# Designing a minibinder against a KIB1-4 beta-propeller protein

The target was a KIB1-4 beta-propeller domain-containing protein from commelinids.

Target sequence: MMESRNWADLPHLALFSVLLSLPSLPDLFSFAGVCRAWRSFLRSAAPEIYLSSRPPLLLVPPYSQPRRLLFQLCPHTTASDFRLHALDHPSTSFKSLLPDETLATPCLGYSHGHLLLLRHHREVLLADVLTGAEIHPPTLPPDRYTYYYAALTAPPSSPDCRILIFYSRYALLCCRLGDPYPGWTKLRLQPFVSYIARVLIFKGRIFAVDQGAKLLALDFDPDFRVEMLKVGGLRLPPAKDGWEFRPQLVECGGELLLVLMRTTRIDVHRLDFGRMVWVEVENLGDFSLFIDCGGKCPVSCANPSSWGGRSNCIYLAGPDCACWKQYSLDGKTLRGYSLDGNMIHSGSLTHLIDTRPLPHWPSPIWVYPGLFFGP

Starting binder sequence: GIAAAQKKFDDAIEALKADPDDDDNHYDSNEALQELAYALADGVPDPQEAYRQIQKANKIWENVFFR

Predicted structure:
């Protein structure tokens, strides 16, 4: 009785087998479009199957935006929308349904499939990078702060999700989205902390690194606490103007990595929790990292060869909208690639650190859609 | 114009240096940077040169702000 068969009625084991056989993120989106049951199952399964073993998508701003200075660096074919490009299928891209005003709206960060946007100085919104679906936290207090970074501590659907918005070297605003009447609380960091560069959730703990590569742990239960973790083994050159490196945190293979982006090289260290020291990583093994020039979304990917990628590399996004770059830890070489995957140059890391995007101007970033971050 | 936006930015940077923990100086310097960036984007004919000048201004602001 084939006419009564409904794809939505397939057992979870059969759906799991289908997911395991899909070669790419485009196929996965087609799977999610079949029906609500397949989409719901994908959300429960995607973290297990895809987040650590498939490359992220490159979210590319439209060509015709106010940032026309990048027009010479971007193809003039899809100027009216944000697009998501798949490295494992270079001829394939998807339209992002991000709102048109996203182009002119300051972006404070990206977390768990969502852009953290600041509209009209006080209106925070979370926008799903694929669907454009919006979440509207309460309006910020009327203070005249300069917000420079924001992150989520969990997926927005989680009852424990907090939005963190940093506005000084020792202060932030925090909102717990799951509260019946959510509001903004001013929280204080320790006086010795510099400006926060990155927040990372690692093995259930919330870590932050400041611009001086000092490591912090943040705890919210029972009360807000900040602990500076004393970590040795890192020797930093004297900062001239505070721009000699950009610290990032990323999880890779169960390790917490510190990535330092310097003018002419990128250095990687792992945290040895037993000794509380940074240990230099000269080889990522069968992993590669994905980092944007603004530090919004460092992620790792296992077994890059499975989709045609290269191991022991750092994939760099931005600020150029027409390309991405690959930094090999073997020999410390940089290669540039067009959005369709063709190598367009091989060269020096000169000016790597000088290519900082403005906080309010979008630049390409590596993303996973919100779909992958489940309930 | 560019000249007016540049002067506003230069003045805001000097104020930020003089009192780097003042919230109004943070806000004013960032607003002046954005105004200068838009003025350069609209007023410098060569897009690559405009981009270079915008990045130069942004680096100045970041070096003072994140100090």
């Amino acid at each position: 009785m084939m006419e009564s068969r409904n794809w939505a009625d397939l057992p979870h084991l059969a759906l799991f087998s289908v997911l395991l056989s899909l070669p790419s993120l485009p196929d996965l989106f087609s799977f999610a479009g079949v029906c609500r049951a397949w989409r719901s199952f994908l959300r429960s399964a995607a973290p297990e199957i895809y987040l650590s073993s498939r490359p992220p998508l490159l979210l590319v701003p439209p060509y015709s935006q106010p940032r026309r200075l990048l027009f010479q660096l971007c193809p003039h074919t899809t100027a009216s929308d944000f697009r998501l490009h798949a490295l494992d299928h270079p001829s394939t891209s998807f339209k992002s349904l991000l709102p048109d005003e996203t182009l002119a709206t300051p972006c404070l960060g990206y977390s768990h499939g969502h852009l953290l946007l600041l509209r009209h100085h006080r209106e925070v919104l979370l926008a799903d990078v694929l669907t454009g679906a919006e979440i509207h936290p309460p309006t910020l207090p009327p203070d005249r702060y300069t917000y420079y970074y924001a992150a989520l501590t969990a997926p927005p659907s989680s009852p424990d999700c907090r939005i963190l918005i940093f506005y000084s070297r020792y202060a932030l605003l925090c909102c717990r989205l799951g509260d019946p009447y959510p509001g903004w609380t001013k929280l204080r960091l320790q006086p010795f902390v510099s400006y926060i560069a990155r927040v990372l959730i690692f093995k259930g703990r919330i870590f932050a690194v400041d611009q001086g590569a000092k490591l912090l742990a943040l705890d919210f239960d029972p009360d807000f606490r900040v602990e500076m973790l004393k970590v040795g083994g890192l020797r930093l050159p004297p900062a001239k103007d505070g721009w000699e490196f950009r610290p990032q945190l990323v999880e890779c293979g169960g390790e917490l990595l510190l990535v330092l982006m310097r003018t002419t090289r990128i250095d990687v260290h792992r945290l040895d929790f037993g000794r509380m020291v940074w240990v230099e990583v000269e080889n990522l093994g069968d992993f590669s990292l994905f980092i944007d020039c603004g530090g919004k979304c460092p992620v790792s990917c296992a077994n890059p060869s499975s989709w045609g990628g290269r191991s022991n590399c750092i994939y760099l996004a931005g600020p150029d909208c027409a390309c991405w770059k690959q930094y090999s830890l073997d020999g410390k070489t940089l290669r540039g690639y067009s959005l369709d995957g063709n190598m367009i140059h091989s060269g020096s890391l000169t000016h790597l650190i000088d290519t900082r995007p403005l906080p309010h101007w979008p630049s390409p970033i590596w993303v996973y859609p919100g779909l992958f971050f489940g309930p | 114009g560019i000249a007016a936006a540049q002067k506003k930015f230069d003045d805001a940077i000097e104020a930020l240096k003089a009192d780097p923990d003042d919230d109004d100086n943070h806000y004013d310097s960032n607003e002046a940077l954005q105004e200068l960036a838009y003025a350069l984007a609209d007023g410098v004919p060569d897009p690559q040169e405009a981009y270079r000048q915008i990045q130069k201004a942004n680096k100045i602001w970041e070096n003072v702000f994140f100090r």

All structures, and the binding effects inferred from them, were computed rather than measured.

## 1. Positions 59, 62 and 65

The first mutant changed binder lysine 59 to asparagine, glutamate 62 to aspartate and phenylalanine 65 to isoleucine. On the target, the lysine had met Trp243 and Asp354, the glutamate Arg356, and the phenylalanine Thr146, Tyr148 and Tyr195.

It ranked lower than the start, which remained the running best. Binder Asp62 hydrogen-bonded to target Trp243, but the salt bridges to target Asp354 and Arg356 vanished, and the isoleucine reached only target Tyr195. The smaller side chains probably covered this surface less well.

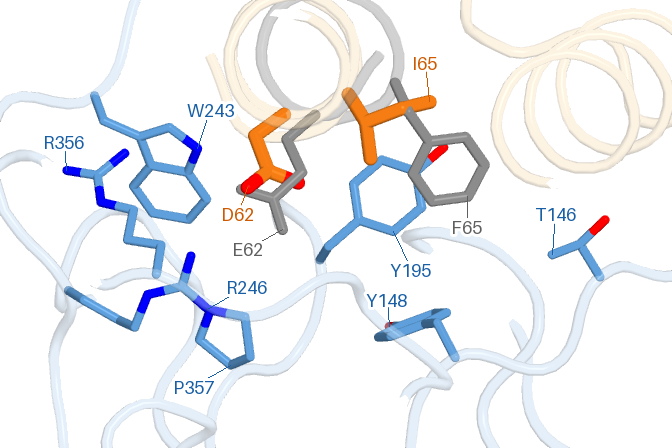
Glutamate 62 to aspartate and phenylalanine 65 to isoleucine near target Tyr195, Trp243 and Arg356, with old side chains gray, new ones orange and target residues blue. The close-ups each come from a single predicted structure, whose polar contacts are dashed; only those that persist from model to model count as bonds in the text.

## 2. Position 62

Binder glutamate 62, salt-bridged to target Arg356, was changed to tyrosine.

The substitution was computed to be favorable and was kept. Tyr62 hydrogen-bonded to target Gln211 and Arg356 and lay against target Gly242, Trp243 and Arg356. A broad ring with a polar tip apparently suited this mixed surface better than a charge.

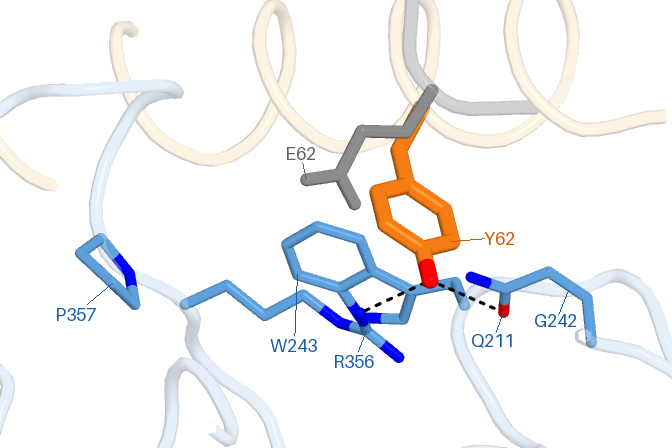
Glutamate 62 to tyrosine, with target Gln211, Trp243 and Arg356.

## 3. Position 48

Binder glutamine 48, which only grazed target Leu73, became tyrosine.

This mutant came out behind the running best in the prediction. The ring found no lasting partner, and binder Tyr38, Asn58 and Asn63 lost contacts. Nothing local explained those distant losses.

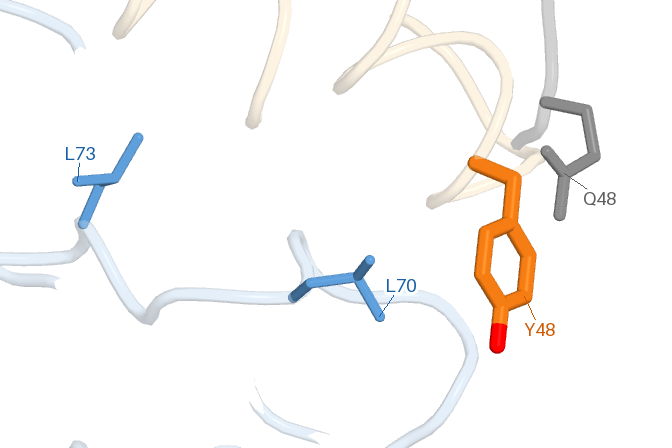
Glutamine 48 to tyrosine, with target Leu70 and Leu73.

## 4. Positions 47, 51 and 58

This mutant changed binder proline 47 to alanine, tyrosine 51 to phenylalanine and asparagine 58 to histidine. On the target, the proline had brushed Arg68 and Leu69, the tyrosine had touched Leu70, and the asparagine had met Trp243, Leu358 and the Arg356 backbone.

The combination ranked lower. The alanine reached target Gln72 and the phenylalanine target Leu73. The histidine added target Pro359 but lacked asparagine's backbone hydrogen bond, possibly a poor trade.

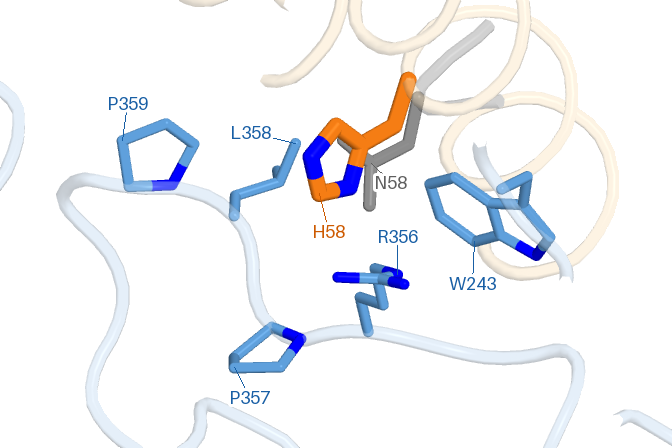
Asparagine 58 to histidine, with target Trp243 and Arg356 through Pro359.

## 5. Positions 55, 58 and 65

Binder glutamine 55 went to arginine, asparagine 58 to leucine and phenylalanine 65 to leucine. Both amides had hydrogen-bonded to the target's Arg356 backbone, while the ring had rested on target Thr146 and Tyr195.

These substitutions were computed to be unfavorable. The arginine gained a salt bridge to target Asp354, but binder Leu58 lost the hydrogen bond and target Trp243, and binder Leu65 lost target Thr146. Those losses may have outweighed the new charge pair.

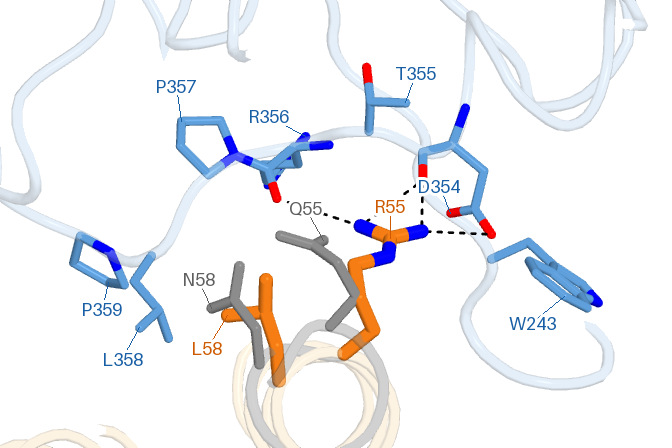
Asparagine 58 to leucine and glutamine 55 to arginine, with target Asp354, Arg356 and Leu358.

## 6. Positions 26, 38 and 56

Next came binder histidine 26 to glutamine, tyrosine 38 to glutamine and lysine 56 to glutamate. The histidine had skimmed target Thr146 and Tyr195, the tyrosine had leaned on target Trp361, and the lysine had no stable partner.

The mutant ranked higher and became the running best. Binder Gln26 made a backbone hydrogen bond with target Thr146, and binder Phe65 regained target Tyr148. Binder Gln38 scarcely reached the target, and Glu56 stayed free. Better seating near target Thr146 may have helped, though no substitution was tested alone.

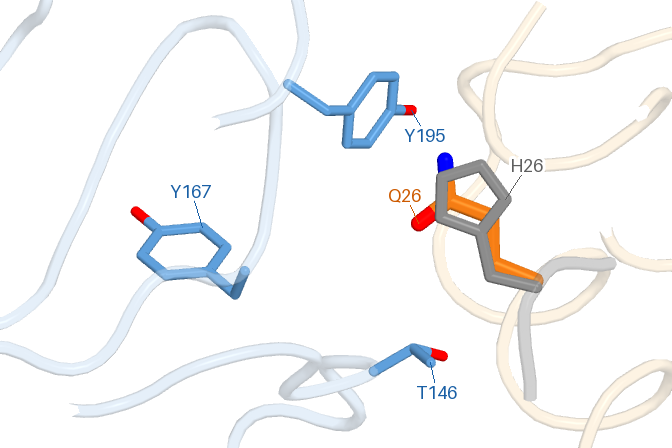
Histidine 26 to glutamine, with target Thr146, Tyr167 and Tyr195.

## 7. Position 24

Binder aspartate 24, which formed a salt bridge with target Arg144, became tyrosine.

In the prediction, it came out behind. The ring lay against the same arginine without pairing charges. Bulk may have suited this spot poorly, so the result did not establish that the salt bridge was necessary.

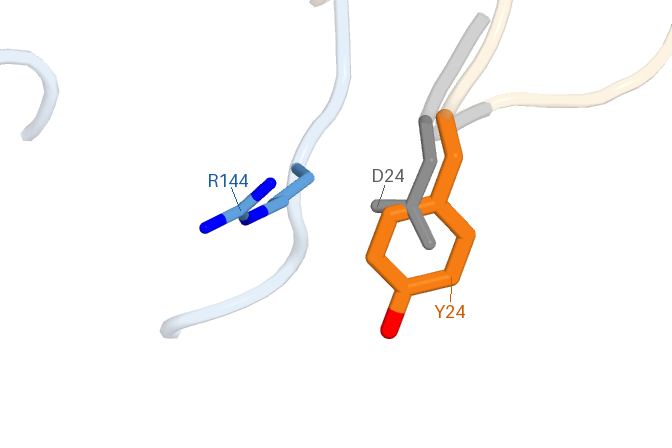
Aspartate 24 to tyrosine, beside target Arg144.

## 8. Positions 26, 48 and 66

The binder substitutions were glutamine 26 to methionine, glutamine 48 to methionine and phenylalanine 66 to isoleucine. Gln26 had its backbone hydrogen bond with target Thr146, Gln48 was unengaged, and Phe66 sat against target Tyr148 and Tyr195.

This mutant ranked far lower. Binder Met26 touched target Thr146 and Tyr195, the other methionine stayed free, and the isoleucine met only target Gln211. Losing the ring's aromatic contacts was a plausible cause.

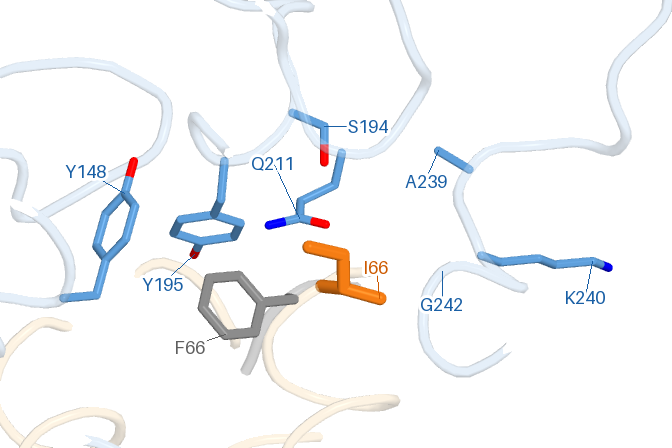
Phenylalanine 66 to isoleucine, with target Tyr148, Tyr195 and Gln211.

## 9. Positions 23, 54 and 58

Binder aspartate 23 was changed to glutamate, isoleucine 54 to alanine and asparagine 58 to glutamate. The aspartate had touched target Tyr145 and the others target Leu358, with the asparagine also reaching target Trp243.

The set was computed to be unfavorable. The binder shifted, its Glu23 staying on target Tyr145 while its Ala54 moved to target Trp361 and its Glu58 lay on target Leu358 and Pro359. Removing hydrophobic bulk and adding charge probably suited this nonpolar patch poorly.

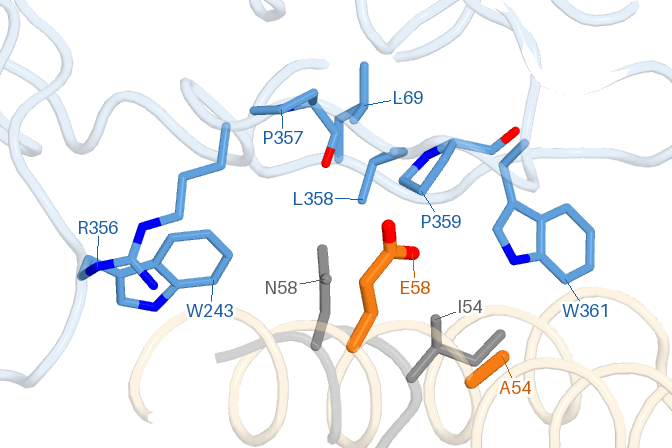
Asparagine 58 to glutamate and isoleucine 54 to alanine, with target Leu358, Pro359 and Trp361.

## 10. Positions 31, 58 and 59

Here binder glutamate 31 went to serine, asparagine 58 to tyrosine and lysine 59 to glutamine. The glutamate had grazed target His121. The others had contacted target Trp243, and the asparagine also target Leu358.

The prediction put this mutant behind. The serine had no steady partner, the tyrosine met target Leu358 and Pro359, and the glutamine only brushed target Arg356. Withdrawal from target Trp243 may have contributed.

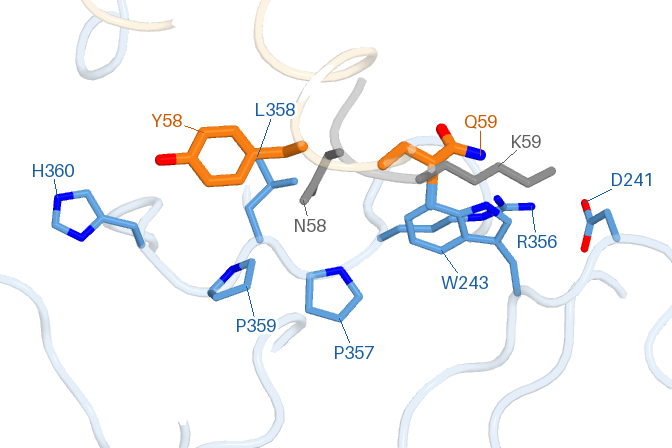
Asparagine 58 to tyrosine and lysine 59 to glutamine, with target Trp243, Leu358 and Pro359.

## 11. Positions 31, 48 and 62

This mutant combined binder glutamate 31 to serine, glutamine 48 to asparagine and tyrosine 62 to aspartate. Only the tyrosine had been well engaged, with target Gln211, Gly242, Trp243 and Arg356.

It came out far behind in the prediction. The serine and asparagine were unengaged, the aspartate formed a salt bridge with target Arg246, and the binder shifted. Loss of the ring was the likeliest cause, consistent with mutant 2.

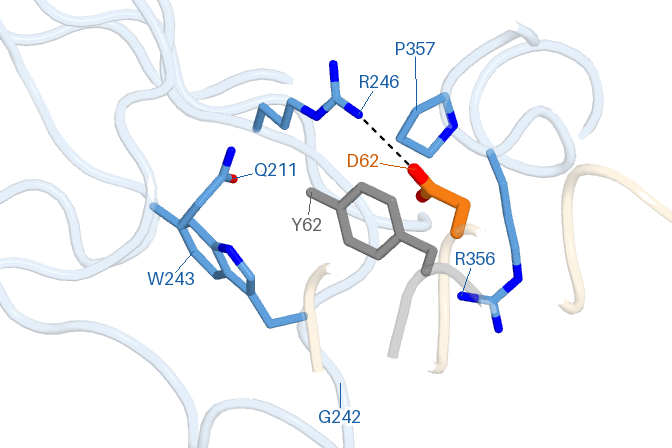
Tyrosine 62 to aspartate, with target Trp243, Arg246 and Arg356.

## 12. Positions 28, 38 and 55

Binder aspartate 28 went to glutamate, glutamine 38 to valine and glutamine 55 to isoleucine. On the target, they had respectively paired with Arg144, skimmed Trp361, and engaged Thr355 and the Arg356 backbone.

The result ranked lower. The glutamate preserved the salt bridge, but the valine lost contact and the isoleucine only grazed target Asp354. Hydrogen bonds lost from binder positions 27, 34 and 55 may explain the decline.

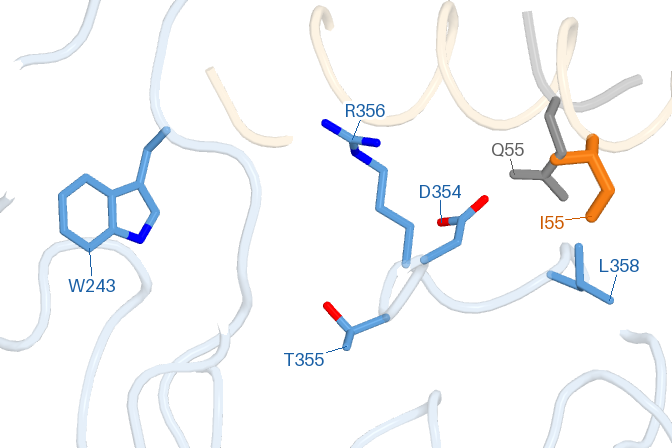
Glutamine 55 to isoleucine, with target Asp354, Thr355 and Arg356.

## 13. Positions 24, 26 and 27

The binder substitutions were aspartate 24 to serine, glutamine 26 to arginine and tyrosine 27 to leucine. On the target, the aspartate had paired with Arg144, the glutamine had bonded with Thr146, and the tyrosine had engaged His121, Arg144 and Thr146.

Computed to be favorable, all three entered the running best. The arginine hydrogen-bonded to target Tyr195, and the leucine nestled against target Arg144, Tyr145 and Thr146, keeping the backbone hydrogen bond. This fit apparently outweighed the salt bridges lost from binder positions 24 and 28.

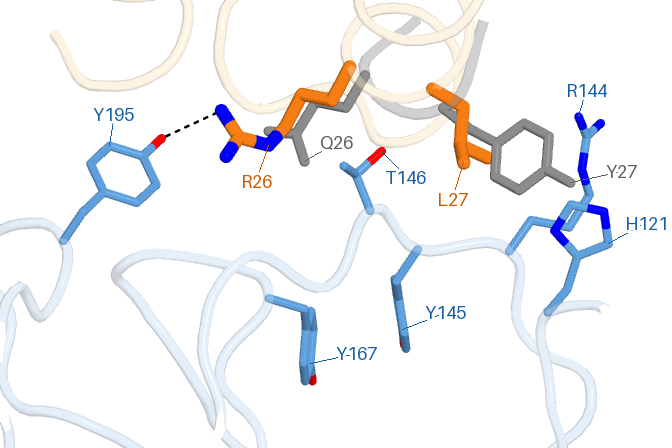
Tyrosine 27 to leucine and glutamine 26 to arginine, with target Arg144 through Thr146 and Tyr195.

## 14. Positions 27, 59 and 66

Binder leucine 27 was changed to phenylalanine, lysine 59 to tyrosine and phenylalanine 66 to tryptophan. On the target, the leucine had covered Arg144 through Thr146, the lysine Trp243, and the phenylalanine Tyr148 and Tyr195.

The mutant ranked far lower. The binder sat differently, its Phe27 no longer nestling against target Thr146 and its Tyr59 meeting target Arg67. The tryptophan kept both target tyrosines and added target Trp243, Arg356 and Pro357. The larger rings perhaps could not fit the previous arrangement.

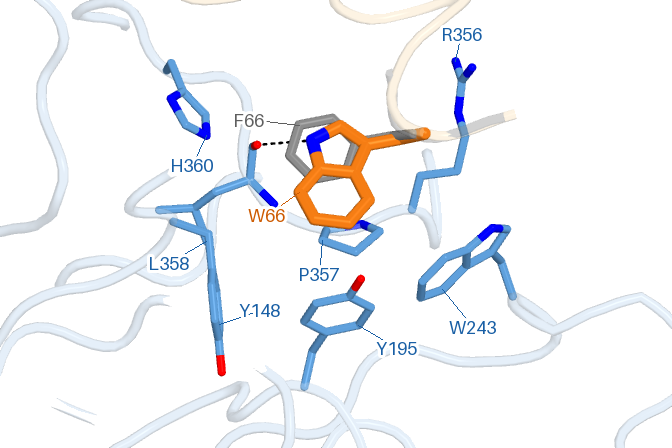
Phenylalanine 66 to tryptophan, with the old binder overlaid on the new pose near target Tyr148, Tyr195 and Trp243.

## What the predictions favored

Mutant 13 was the overall best, ranking far higher than the start with a confidently predicted interface. It carried the new residues Ser24, Arg26, Leu27, Gln38, Glu56 and Tyr62.

Final binder sequence: GIAAAQKKFDDAIEALKADPDDDSNRLDSNEALQELAQALADGVPDPQEAYRQIQEANKIWYNVFFR

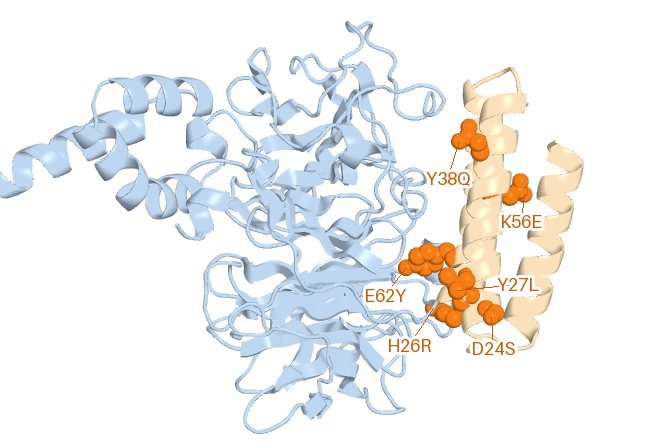
The final complex, with the target pale blue, the binder pale orange and side chains that differ from the start as orange spheres.

The predictions most clearly favored tyrosine at binder position 62, offering a ring to target Trp243 and hydrogen bonds to target Gln211 and Arg356.

Other preferences were less certain because they came from combined substitutions. In the binder's third helix, they included phenylalanines at 65 and 66 for target Thr146, Tyr148 and Tyr195, a hydrophobic isoleucine at 54 for target Leu358, a polar glutamine at 55, and a compact asparagine at 58 and long lysine at 59 beside target Trp243. In its second helix, the predictions favored arginine at 26 for target Tyr195 and leucine at 27 for the target's Arg144 to Thr146 loop, alongside a small serine at 24.

The predictions argued against tyrosine at binder position 24 or 48, and against combinations that replaced binder Asn58, put aspartate at 62, removed the ring at 65 or 66, or enlarged 27, 59 and 66 together. Overall, they favored snug packing and hydrogen bonds over extra salt bridges or sheer bulk.